# Antibody variants against a PRC-barrel domain-containing protein

Target, a PRC-barrel domain-containing protein from candidate division MSBL1: MKISDYYGLDMYSDKGYYVGEVQEVMLDPDEGKLAGLTIGTTDEGGHRTVPYEWVSAVGEIIVVSAEPGEEEPEVRGGSGP
Starting design, an antibody Fv with heavy chain (HC) and light chain (LC): VH: EVQLQQSGAELVRPGALVKLSCKASGFTSTNILIHWVKQRPEQGLELIGWILTGSDYIIYDPKFQDKASITADTSSNTAYLQLSSLTSEDTAVYYCARMKKARFDYWGQGTTLTVSS VL: DIKMTQSPSSMSASLGESVTITCKASRDVSNLLSWYQQKPWKSPKTLIYYASKLDDGVPSRFSGSGSGQDYSLTISSLESDDTATYYCLQASRFPFTFGSGTKLELK

Co-folded model of the target and the binder:
């Protein structure tokens, strides 16, 4: 799978909540691996990075496992600057 | 070229078990997101669950968690839906469908399951 | 589960008219809503996704609009081939849920 294939993939939690769409891939150049995925909504410049350790599956979507006690990721569609 | 080919119609007795198949062909990804959908004329369309093939990741609608078992065989690119303890409420058309960009862009032709005594 | 309230349940319209079908979600679905056309004995076919984006090969007389909880499908310049049942689907939160359908008949 190419790094370019991550862009635009939808990300869902393992509970089925929409997390966001991948905007950027964050690399760890010292270890040569993915550090995280930056996600956002289509109508907002706000971004947050999901640590790559949370990724449970990658295919036509990305599935992430929430940490115990984490709040449901929130989709911020419709929020403007 | 892209196709989801489902197994043929089934006529089964109550209490039996059935396994429906959905063979994916022409897809460029080895990990495809396949959903199983139940359709009855008066209850409409209901999602049963989904599998990201080539992974261990499977999600069920709680309503179907004790009824359905979803699996896949990556070597044959085939997803399966197993339904157990069949009743007349399980009489329906069952679809497999690929989700991409949050919509079902490819559907199998459907498998009719009839549960009758 | 997010409930999708689709209306009307059925309708009749004449060739060349314009019709609008609505779906109301019980929660904000953030434009993760798609519209499907299903003809008897056929699998559903995607018309619209992301609330308003036309899927490949779909005529431009189909259009989608809405945001938040309220969404609409508009079919302009109706043709006899548009006789079908139409469904909305939300894909914001699992289980993804369909509207109950709208049967459209041409007079």
């Amino acid at each position: 799978m190419k790094i370019s294939d991550y862009y635009g993939l939808d990300m869902y939690s393992d509970k089925g909540y929409y997390v966001g769409e991948v905007q950027e891939v964050m690399l760890d150049p010292d270890e040569g691996k993915l550090a995280g995925l930056t996600i956002g909504t289509t109508d907002e410049g706000g971004h947050r990075t999901v640590p790559y350790e949370w990724v449970s599956a990658v295919g036509e979507i990305i599935v992430v496992s929430a940490e115990p006690g984490e709040e449901e990721p929130e989709v911020r569609g419709g929020s403007g600057p | 070229e892209v196709q989801l080919q489902q197994s043929g119609a089934e006529l089964v007795r109550p209490g039996a078990l059935v396994k429906l198949s959905c063979k994916a062909s022409g897809f460029t990804s080895t990990n495809i997101l396949i959903h199983w959908v139940k359709q009855r004329p008066e209850q409409g369309l209901e999602l049963i669950g989904w599998i990201l093939t080539g992974s261990d990741y499977i999600i069920y609608d709680p309503k179907f968690q004790d009824k359905a078992s979803i699996t896949a065989d990556t070597s044959s690119n085939t997803a399966y839906l197993q339904l157990s303890s069949l009743t007349s409420e399980d009489t329906a058309v069952y679809y497999c469908a690929r989700m991409k960009k949050a919509r079902f862009d490819y559907w199998g032709q459907g498998t009719t399951l009839t549960v009758s005594s | 589960d997010i409930k999708m309230t689709q209306s009307p349940s059925s309708m009749s319209a004449s060739l060349g008219e314009s019709v609008t079908i609505t779906c109301k979600a019980s929660r904000d679905v953030s434009n993760l809503l798609s519209w499907y056309q299903q003809k008897p004995w056929k699998s559903p076919k995607t018309l619209i996704y992301y609330a308003s984006k036309l899927d490949d090969g779909v005529p431009s007389r189909f259009s989608g609009s809405g945001s938040g909880q309220d969404y609409s499908l508009t079919i302009s310049s109706l043709e006899s081939d548009d006789t079908a049942t139409y469904y909305c689907l939300q894909a914001s939160r699992f289980p993804f849920t369909f509207g109950s359908g709208t049967k459209l008949e041409l007079k």

The site has two neighboring parts. One is the stretch from Tyr12 through the Asp14–Tyr18 loop, which mostly faces the LC. The other runs from Ala57 to Val63, with Glu60 and Ile61 near its middle, and mostly faces the HC. In the starting design, HC Arg98 forms a salt bridge with target Glu60, HC Trp50 rests against Ile61, and LC Phe96 sits against Tyr12. Structures and outcomes alike are computed, not measured: a model predicts each interface and scores it, and that score decides how variants compare. Antibody residues are numbered sequentially along each chain.

1. HC isoleucine 32, in CDR-H1, packs against target Glu60. What happens with a swap of isoleucine 32 to leucine, a side chain of the same size and greasiness but a different shape? The variant ranks higher than the starting design and becomes the working design. Leu32 still packs against Glu60, so the listed contacts don't explain the predicted gain; a better fit of the side chain's shape is only a possibility.

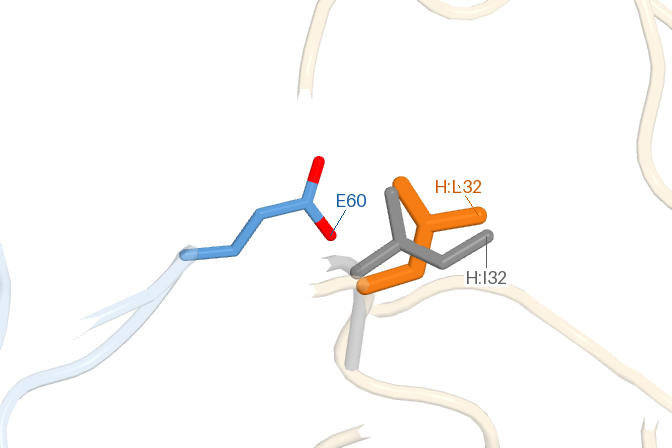
HC isoleucine 32 to leucine beside target Glu60, with the old side chain in gray, the new one in orange and the target in blue. The close-ups each come from a single predicted structure, whose polar contacts are dashed; a bond that most other predictions lack is treated as absent in the text.

2. HC tyrosine 57, in CDR-H2, hydrogen-bonds to target Ser56 and packs on Ser56, Ala57 and Val63. HC lysine 101, in CDR-H3, only grazes Asp10. Do two swaps together, tyrosine 57 to lysine and lysine 101 to histidine, help or hurt? They come out ahead in the prediction, and both are carried forward. Lys57 keeps all of Tyr57's contacts, and His101 lies lightly against Gly8 and Asp10. Nearby, HC Leu52 now packs on Ala57 and HC Ile59 on Lys15. That added greasy contact may contribute, but the two swaps can't be separated.

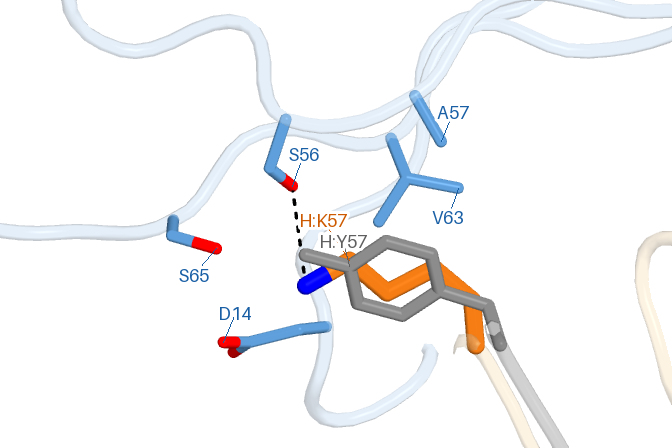
HC tyrosine 57 to lysine, with target Asp14, Ser56, Ala57, Val63 and Ser65.

3. HC serine 29 packs on target Glu60, and HC leucine 52 packs on Ala57, Gly59 and Ile61. Would serine 29 to alanine plus leucine 52 to phenylalanine fill the site better? The variant underperforms the working design in silico by a wide margin, so neither swap is kept. Phe52 does touch more, adding Val58 and Val63, but the antibody shifts in its predicted pose. HC Trp50 loses Ile61, and HC Lys57 loses its hydrogen bond to Ser56. The larger ring may be too bulky here, though the serine swap came with it.

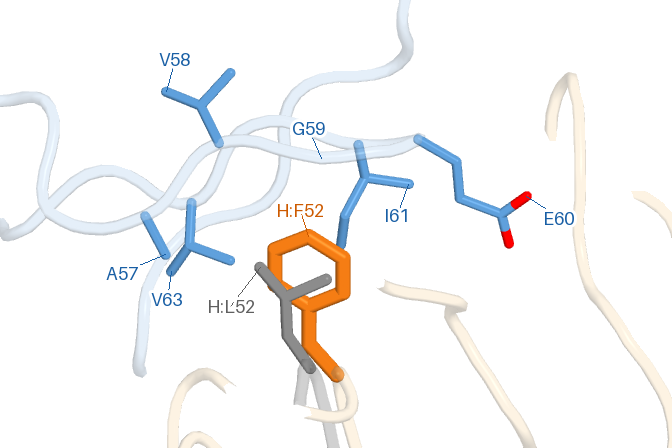
HC leucine 52 to phenylalanine, with target Ala57, Val58, Gly59, Glu60, Ile61 and Val63.

4. HC isoleucine 59 packs on target Lys15, and LC phenylalanine 96 packs on Tyr12. Can polar groups do these jobs, with isoleucine 59 to glutamine and phenylalanine 96 to tyrosine? The pair is predicted to bind much worse, and the working design stands. Gln59's side chain hydrogen-bonds to the backbone of Lys15, and Tyr96 still packs on Tyr12. However, HC Trp50 loses Ile61 and HC Leu52 loses Ala57. Losing greasy contact probably costs more than the new hydrogen bond returns, but the result belongs to both swaps.

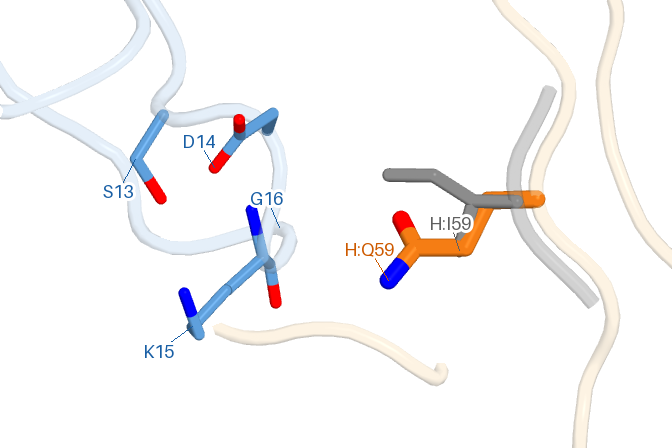
HC isoleucine 59 to glutamine, with target Ser13, Asp14, Lys15 and Gly16.

5. HC lysine 57 still bonds to target Ser56 and packs on Ser56, Ala57 and Val63. LC alanine 91, in CDR-L3, makes a backbone hydrogen bond to Tyr12. How does the site take two aromatic rings, from lysine 57 to phenylalanine and alanine 91 to tyrosine? The variant falls far behind in the prediction and is dropped. Phe57 packs on Asp14, Ala57 and Val63 but can't hydrogen-bond to Ser56 through its side chain, and HC Ile59 loses Lys15. Tyr91 keeps the backbone bond. Those losses may matter, but which swap does more harm is unclear.

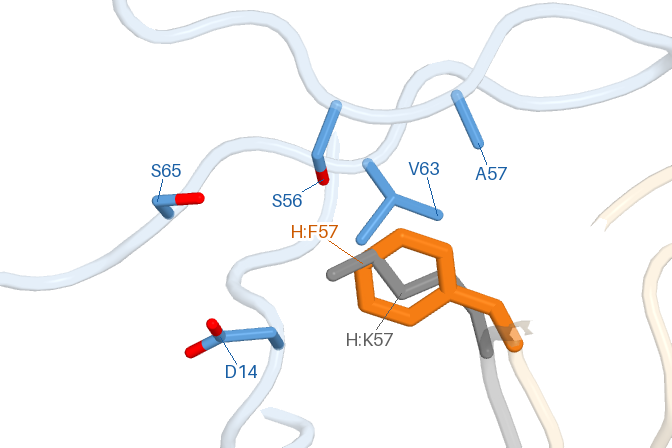
HC lysine 57 to phenylalanine, with target Asp14, Ser56, Ala57, Val63 and Ser65.

6. The same two positions, with the same starting contacts, can be tried another way: HC lysine 57 to arginine, which keeps the positive charge, and LC alanine 91 to leucine. Is that gentler? No: this variant also ranks far lower, and the working design is unchanged. The model doesn't settle on a reliable placement, so no new contacts can be read and the cause stays open. The added bulk at LC 91 is one suspect, but it was never tested alone.

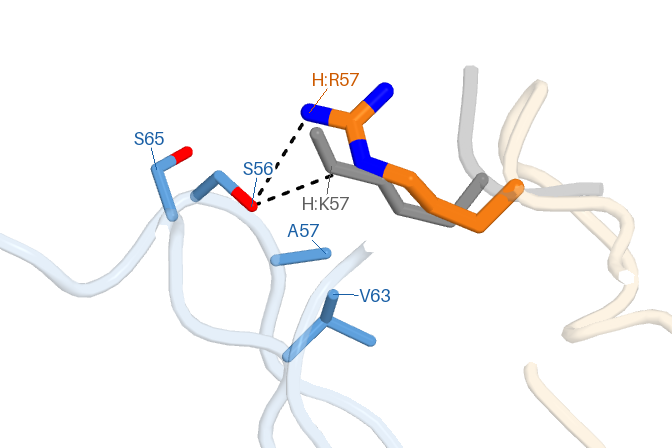
HC lysine 57 to arginine, with target Ser56, Ala57, Val63 and Ser65.

7. HC leucine 33, in CDR-H1, makes a backbone hydrogen bond to target Glu60 and packs on Ile61, while HC lysine 57 keeps the contacts already described. What if leucine 33 becomes phenylalanine and lysine 57 shrinks to serine? The double swap outperforms the working design in silico and replaces it. Phe33 keeps both of Leu33's contacts, while Ser57 only brushes Ala57 and Val63. A larger greasy surface beside Ile61 may help, but the contacts don't show which swap matters.

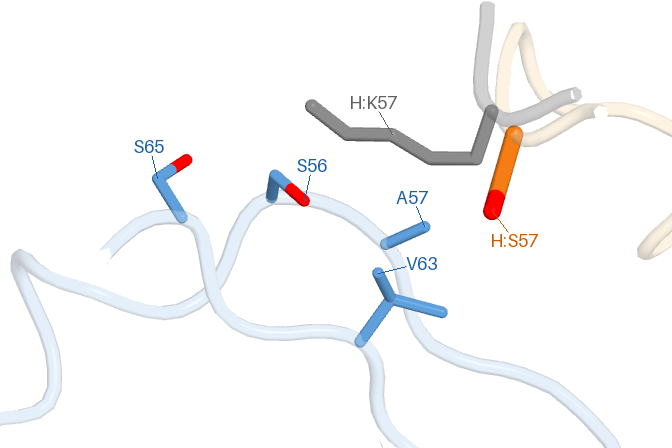
HC lysine 57 to serine, with target Ser56, Ala57, Val63 and Ser65.

8. LC phenylalanine 94 shares a backbone-to-backbone hydrogen bond with target Gly16 and packs on it. Does adding a hydroxyl, with phenylalanine 94 to tyrosine, change much? The two designs are predicted to be about level, so the swap isn't adopted. Tyr94 keeps both contacts, as might be expected when one aromatic ring replaces another and the backbone does the bonding.

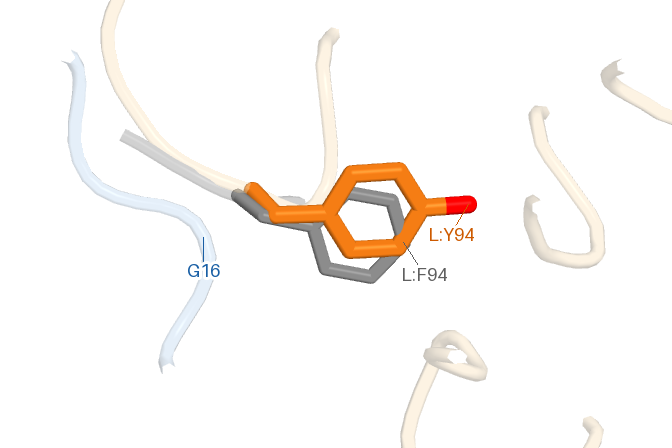
LC phenylalanine 94 to tyrosine beside target Gly16.

9. HC alanine 102, in CDR-H3, makes a backbone hydrogen bond to target Asp10. Is there room to gain contact with alanine 102 to phenylalanine? The model predicts a loss, and alanine stays. Phe102 packs on Asp10 and Tyr18, but its backbone bond to Asp10 goes, as do LC Tyr50's bond to Asp10, LC Ala91's bond to Tyr12 and LC Arg93's packing on Tyr17. A large greasy ring is probably a poor substitute for hydrogen bonds beside a charged aspartate.

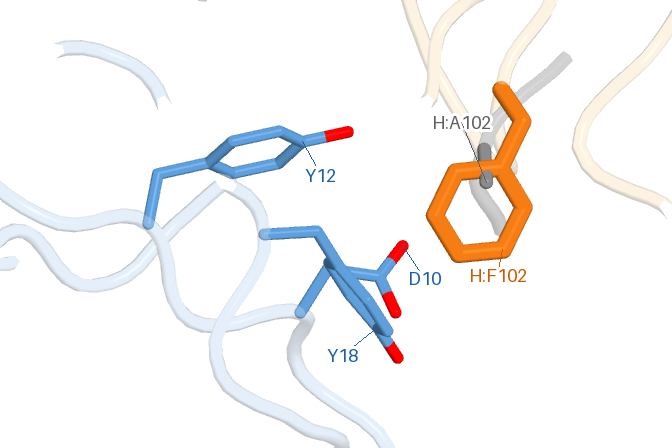
HC alanine 102 to phenylalanine, with target Asp10, Tyr12 and Tyr18.

10. LC asparagine 31, in CDR-L1, lies lightly against target Thr42 and Asp43. Would a greasy side chain grip them better, with asparagine 31 to valine? The prediction barely moves, and asparagine is retained. Val31 does pack on both residues, but greasy contact with such polar neighbors probably earns little.

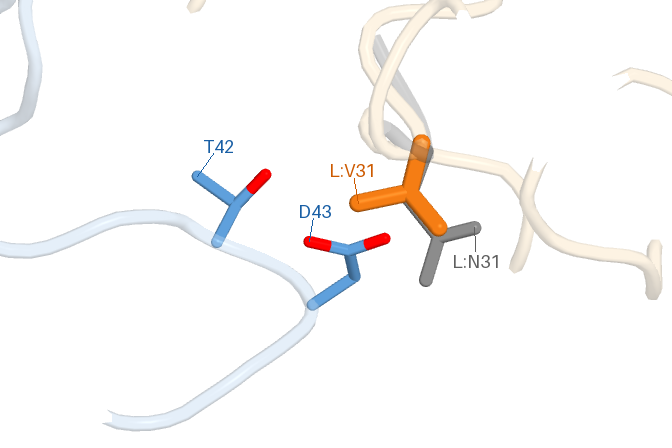
LC asparagine 31 to valine, with target Thr42 and Asp43.

11. HC leucine 52 packs on target Ala57, Val58, Gly59 and Ile61, and HC arginine 98 packs on Glu60 and forms a salt bridge with it. What follows from leucine 52 to tyrosine together with arginine 98 to glutamate? A large predicted loss, and both swaps are rejected. Tyr52 bonds to the backbone of Val58 but no longer packs on Gly59 or Ile61. Glu98 sets a negative charge near Glu60's own, and HC Asn31, Leu32 and Phe33 all lose contacts with Glu60. Repulsion between like charges is a likely contributor, though Tyr52 may share the blame.

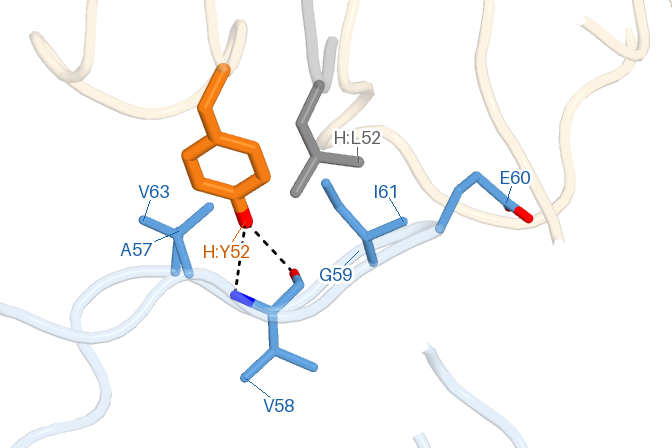
HC leucine 52 to tyrosine, with target Ala57, Val58, Gly59, Glu60, Ile61 and Val63.

12. HC isoleucine 59 packs on target Lys15, and LC serine 30 makes a backbone hydrogen bond to Thr42. Can longer side chains reach further, with isoleucine 59 to arginine and serine 30 to tyrosine? The variant is predicted to bind worse, and the working design holds. Arg59's side chain bonds to the backbone of Asp14 and Lys15 and packs on Lys15 and Gly16. Tyr30 loses Thr42 and only skims Gly78 and Gly80. Placing a positive charge near Lys15 may offset the new bonds, but the lost Thr42 bond could matter as well.

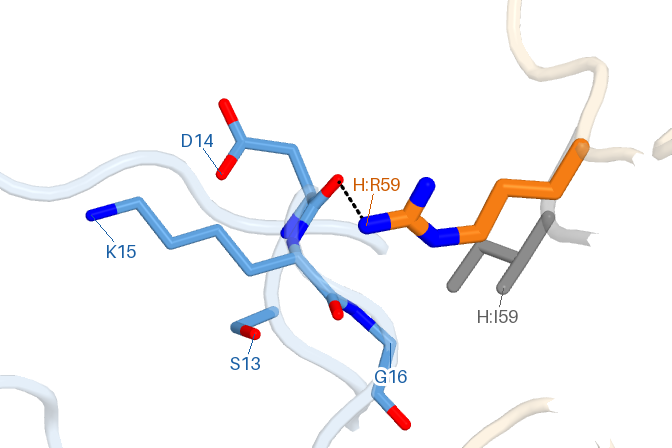
HC isoleucine 59 to arginine, with target Ser13, Asp14, Lys15 and Gly16.

13. LC aspartate 28 has no lasting contact with the target, while LC phenylalanine 94 bonds to Gly16 through its backbone and packs on it. Is the ring at 94 needed, or will aspartate 28 to serine with phenylalanine 94 to serine do as well? The variant ranks about equal, so nothing is carried forward. Ser28 grazes Asp43. Ser94 keeps the backbone bond and the packing, and its side chain adds a bond to Gly16's backbone, which may make up for the lost ring.

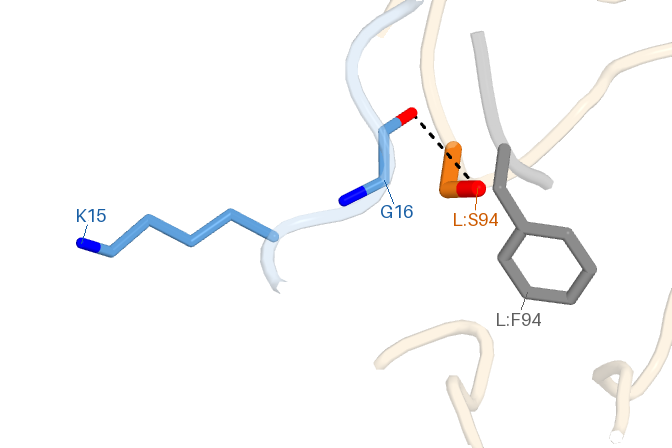
LC phenylalanine 94 to serine, with target Lys15 and Gly16.

14. LC phenylalanine 96 packs on target Tyr12. Will any greasy side chain serve, such as isoleucine in a swap of phenylalanine 96 to isoleucine? The variant comes out behind in the prediction, and phenylalanine stays. Ile96 has no lasting contact with the target, and the bonds from HC Ala102 and LC Tyr50 to Asp10, and from LC Ala91 to Tyr12, disappear. The flat aromatic ring probably suits Tyr12 better than a branched aliphatic chain.

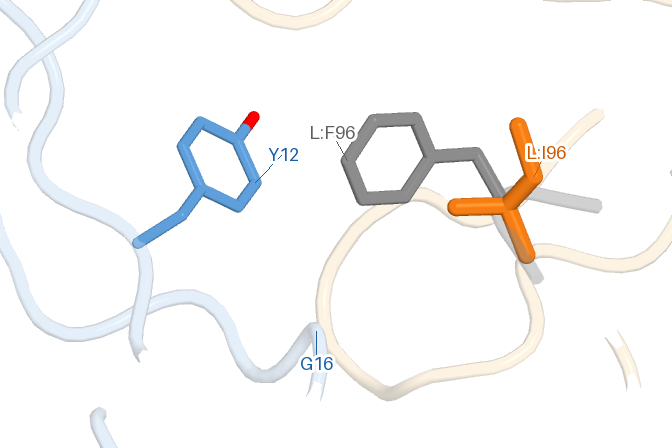
LC phenylalanine 96 to isoleucine, with target Tyr12 and Gly16.

15. LC serine 92 shares a backbone-to-backbone hydrogen bond with target Tyr18. Does one more methyl group, from serine 92 to threonine, disturb it? Hardly: the prediction is essentially unchanged, and serine is kept. Thr92 holds the same bond, which fits a contact made by the backbone and not the side chain.

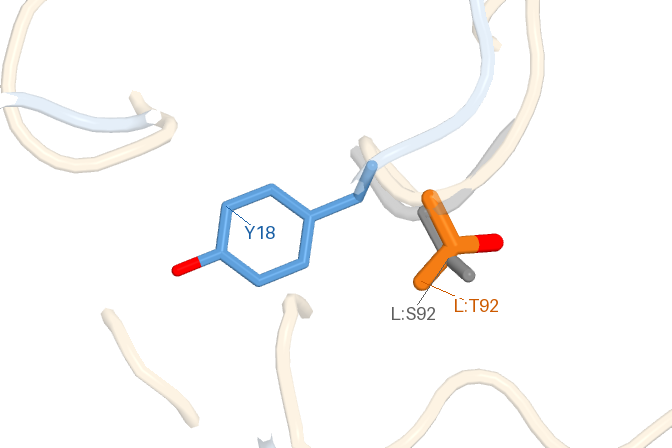
LC serine 92 to threonine beside target Tyr18.

The highest-ranked design is therefore the one reached with phenylalanine 33 and serine 57. Against the starting design it carries leucine 32, phenylalanine 33, serine 57 and histidine 101, all in the HC, and its predicted gain is large.

Final design: VH: EVQLQQSGAELVRPGALVKLSCKASGFTSTNLFIHWVKQRPEQGLELIGWILTGSDSIIYDPKFQDKASITADTSSNTAYLQLSSLTSEDTAVYYCARMKHARFDYWGQGTTLTVSS VL: DIKMTQSPSSMSASLGESVTITCKASRDVSNLLSWYQQKPWKSPKTLIYYASKLDDGVPSRFSGSGSGQDYSLTISSLESDDTATYYCLQASRFPFTFGSGTKLELK

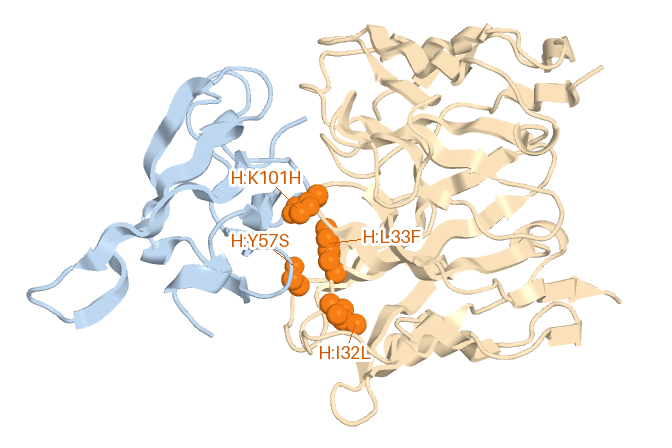
The whole final complex, with the target in pale blue, the binder in pale orange, and the side chains that differ from the start as orange spheres.

The predictions favor a binder that meets this target with greasy HC side chains around a charged center. HC Leu52, Trp50 and Phe33 cover the Ala57–Val63 stretch, and HC Arg98 pairs with Glu60; a negative charge at 98 is best avoided, though it was tried only alongside another swap. Position 52 seems to want leucine, since both aromatic replacements ranked far lower, each with a partner swap. HC 59 seems to want a greasy side chain against Lys15, as glutamine and arginine both fell behind, again in pairs. HC 57 is harder to read: lysine and then serine appeared in improved designs, phenylalanine and arginine in poor ones, always with a companion. Two single swaps speak more clearly: HC 102 favors small alanine over phenylalanine near Asp10, and LC 96 favors phenylalanine over isoleucine against Tyr12. Bulk at LC 91 is suspect but unproven. LC 31, 92 and 94 tolerate change, and at 92 and 94 the bonds to the target run through the backbone. Above all, the predictions advise against trading greasy contact or established hydrogen bonds for reach alone.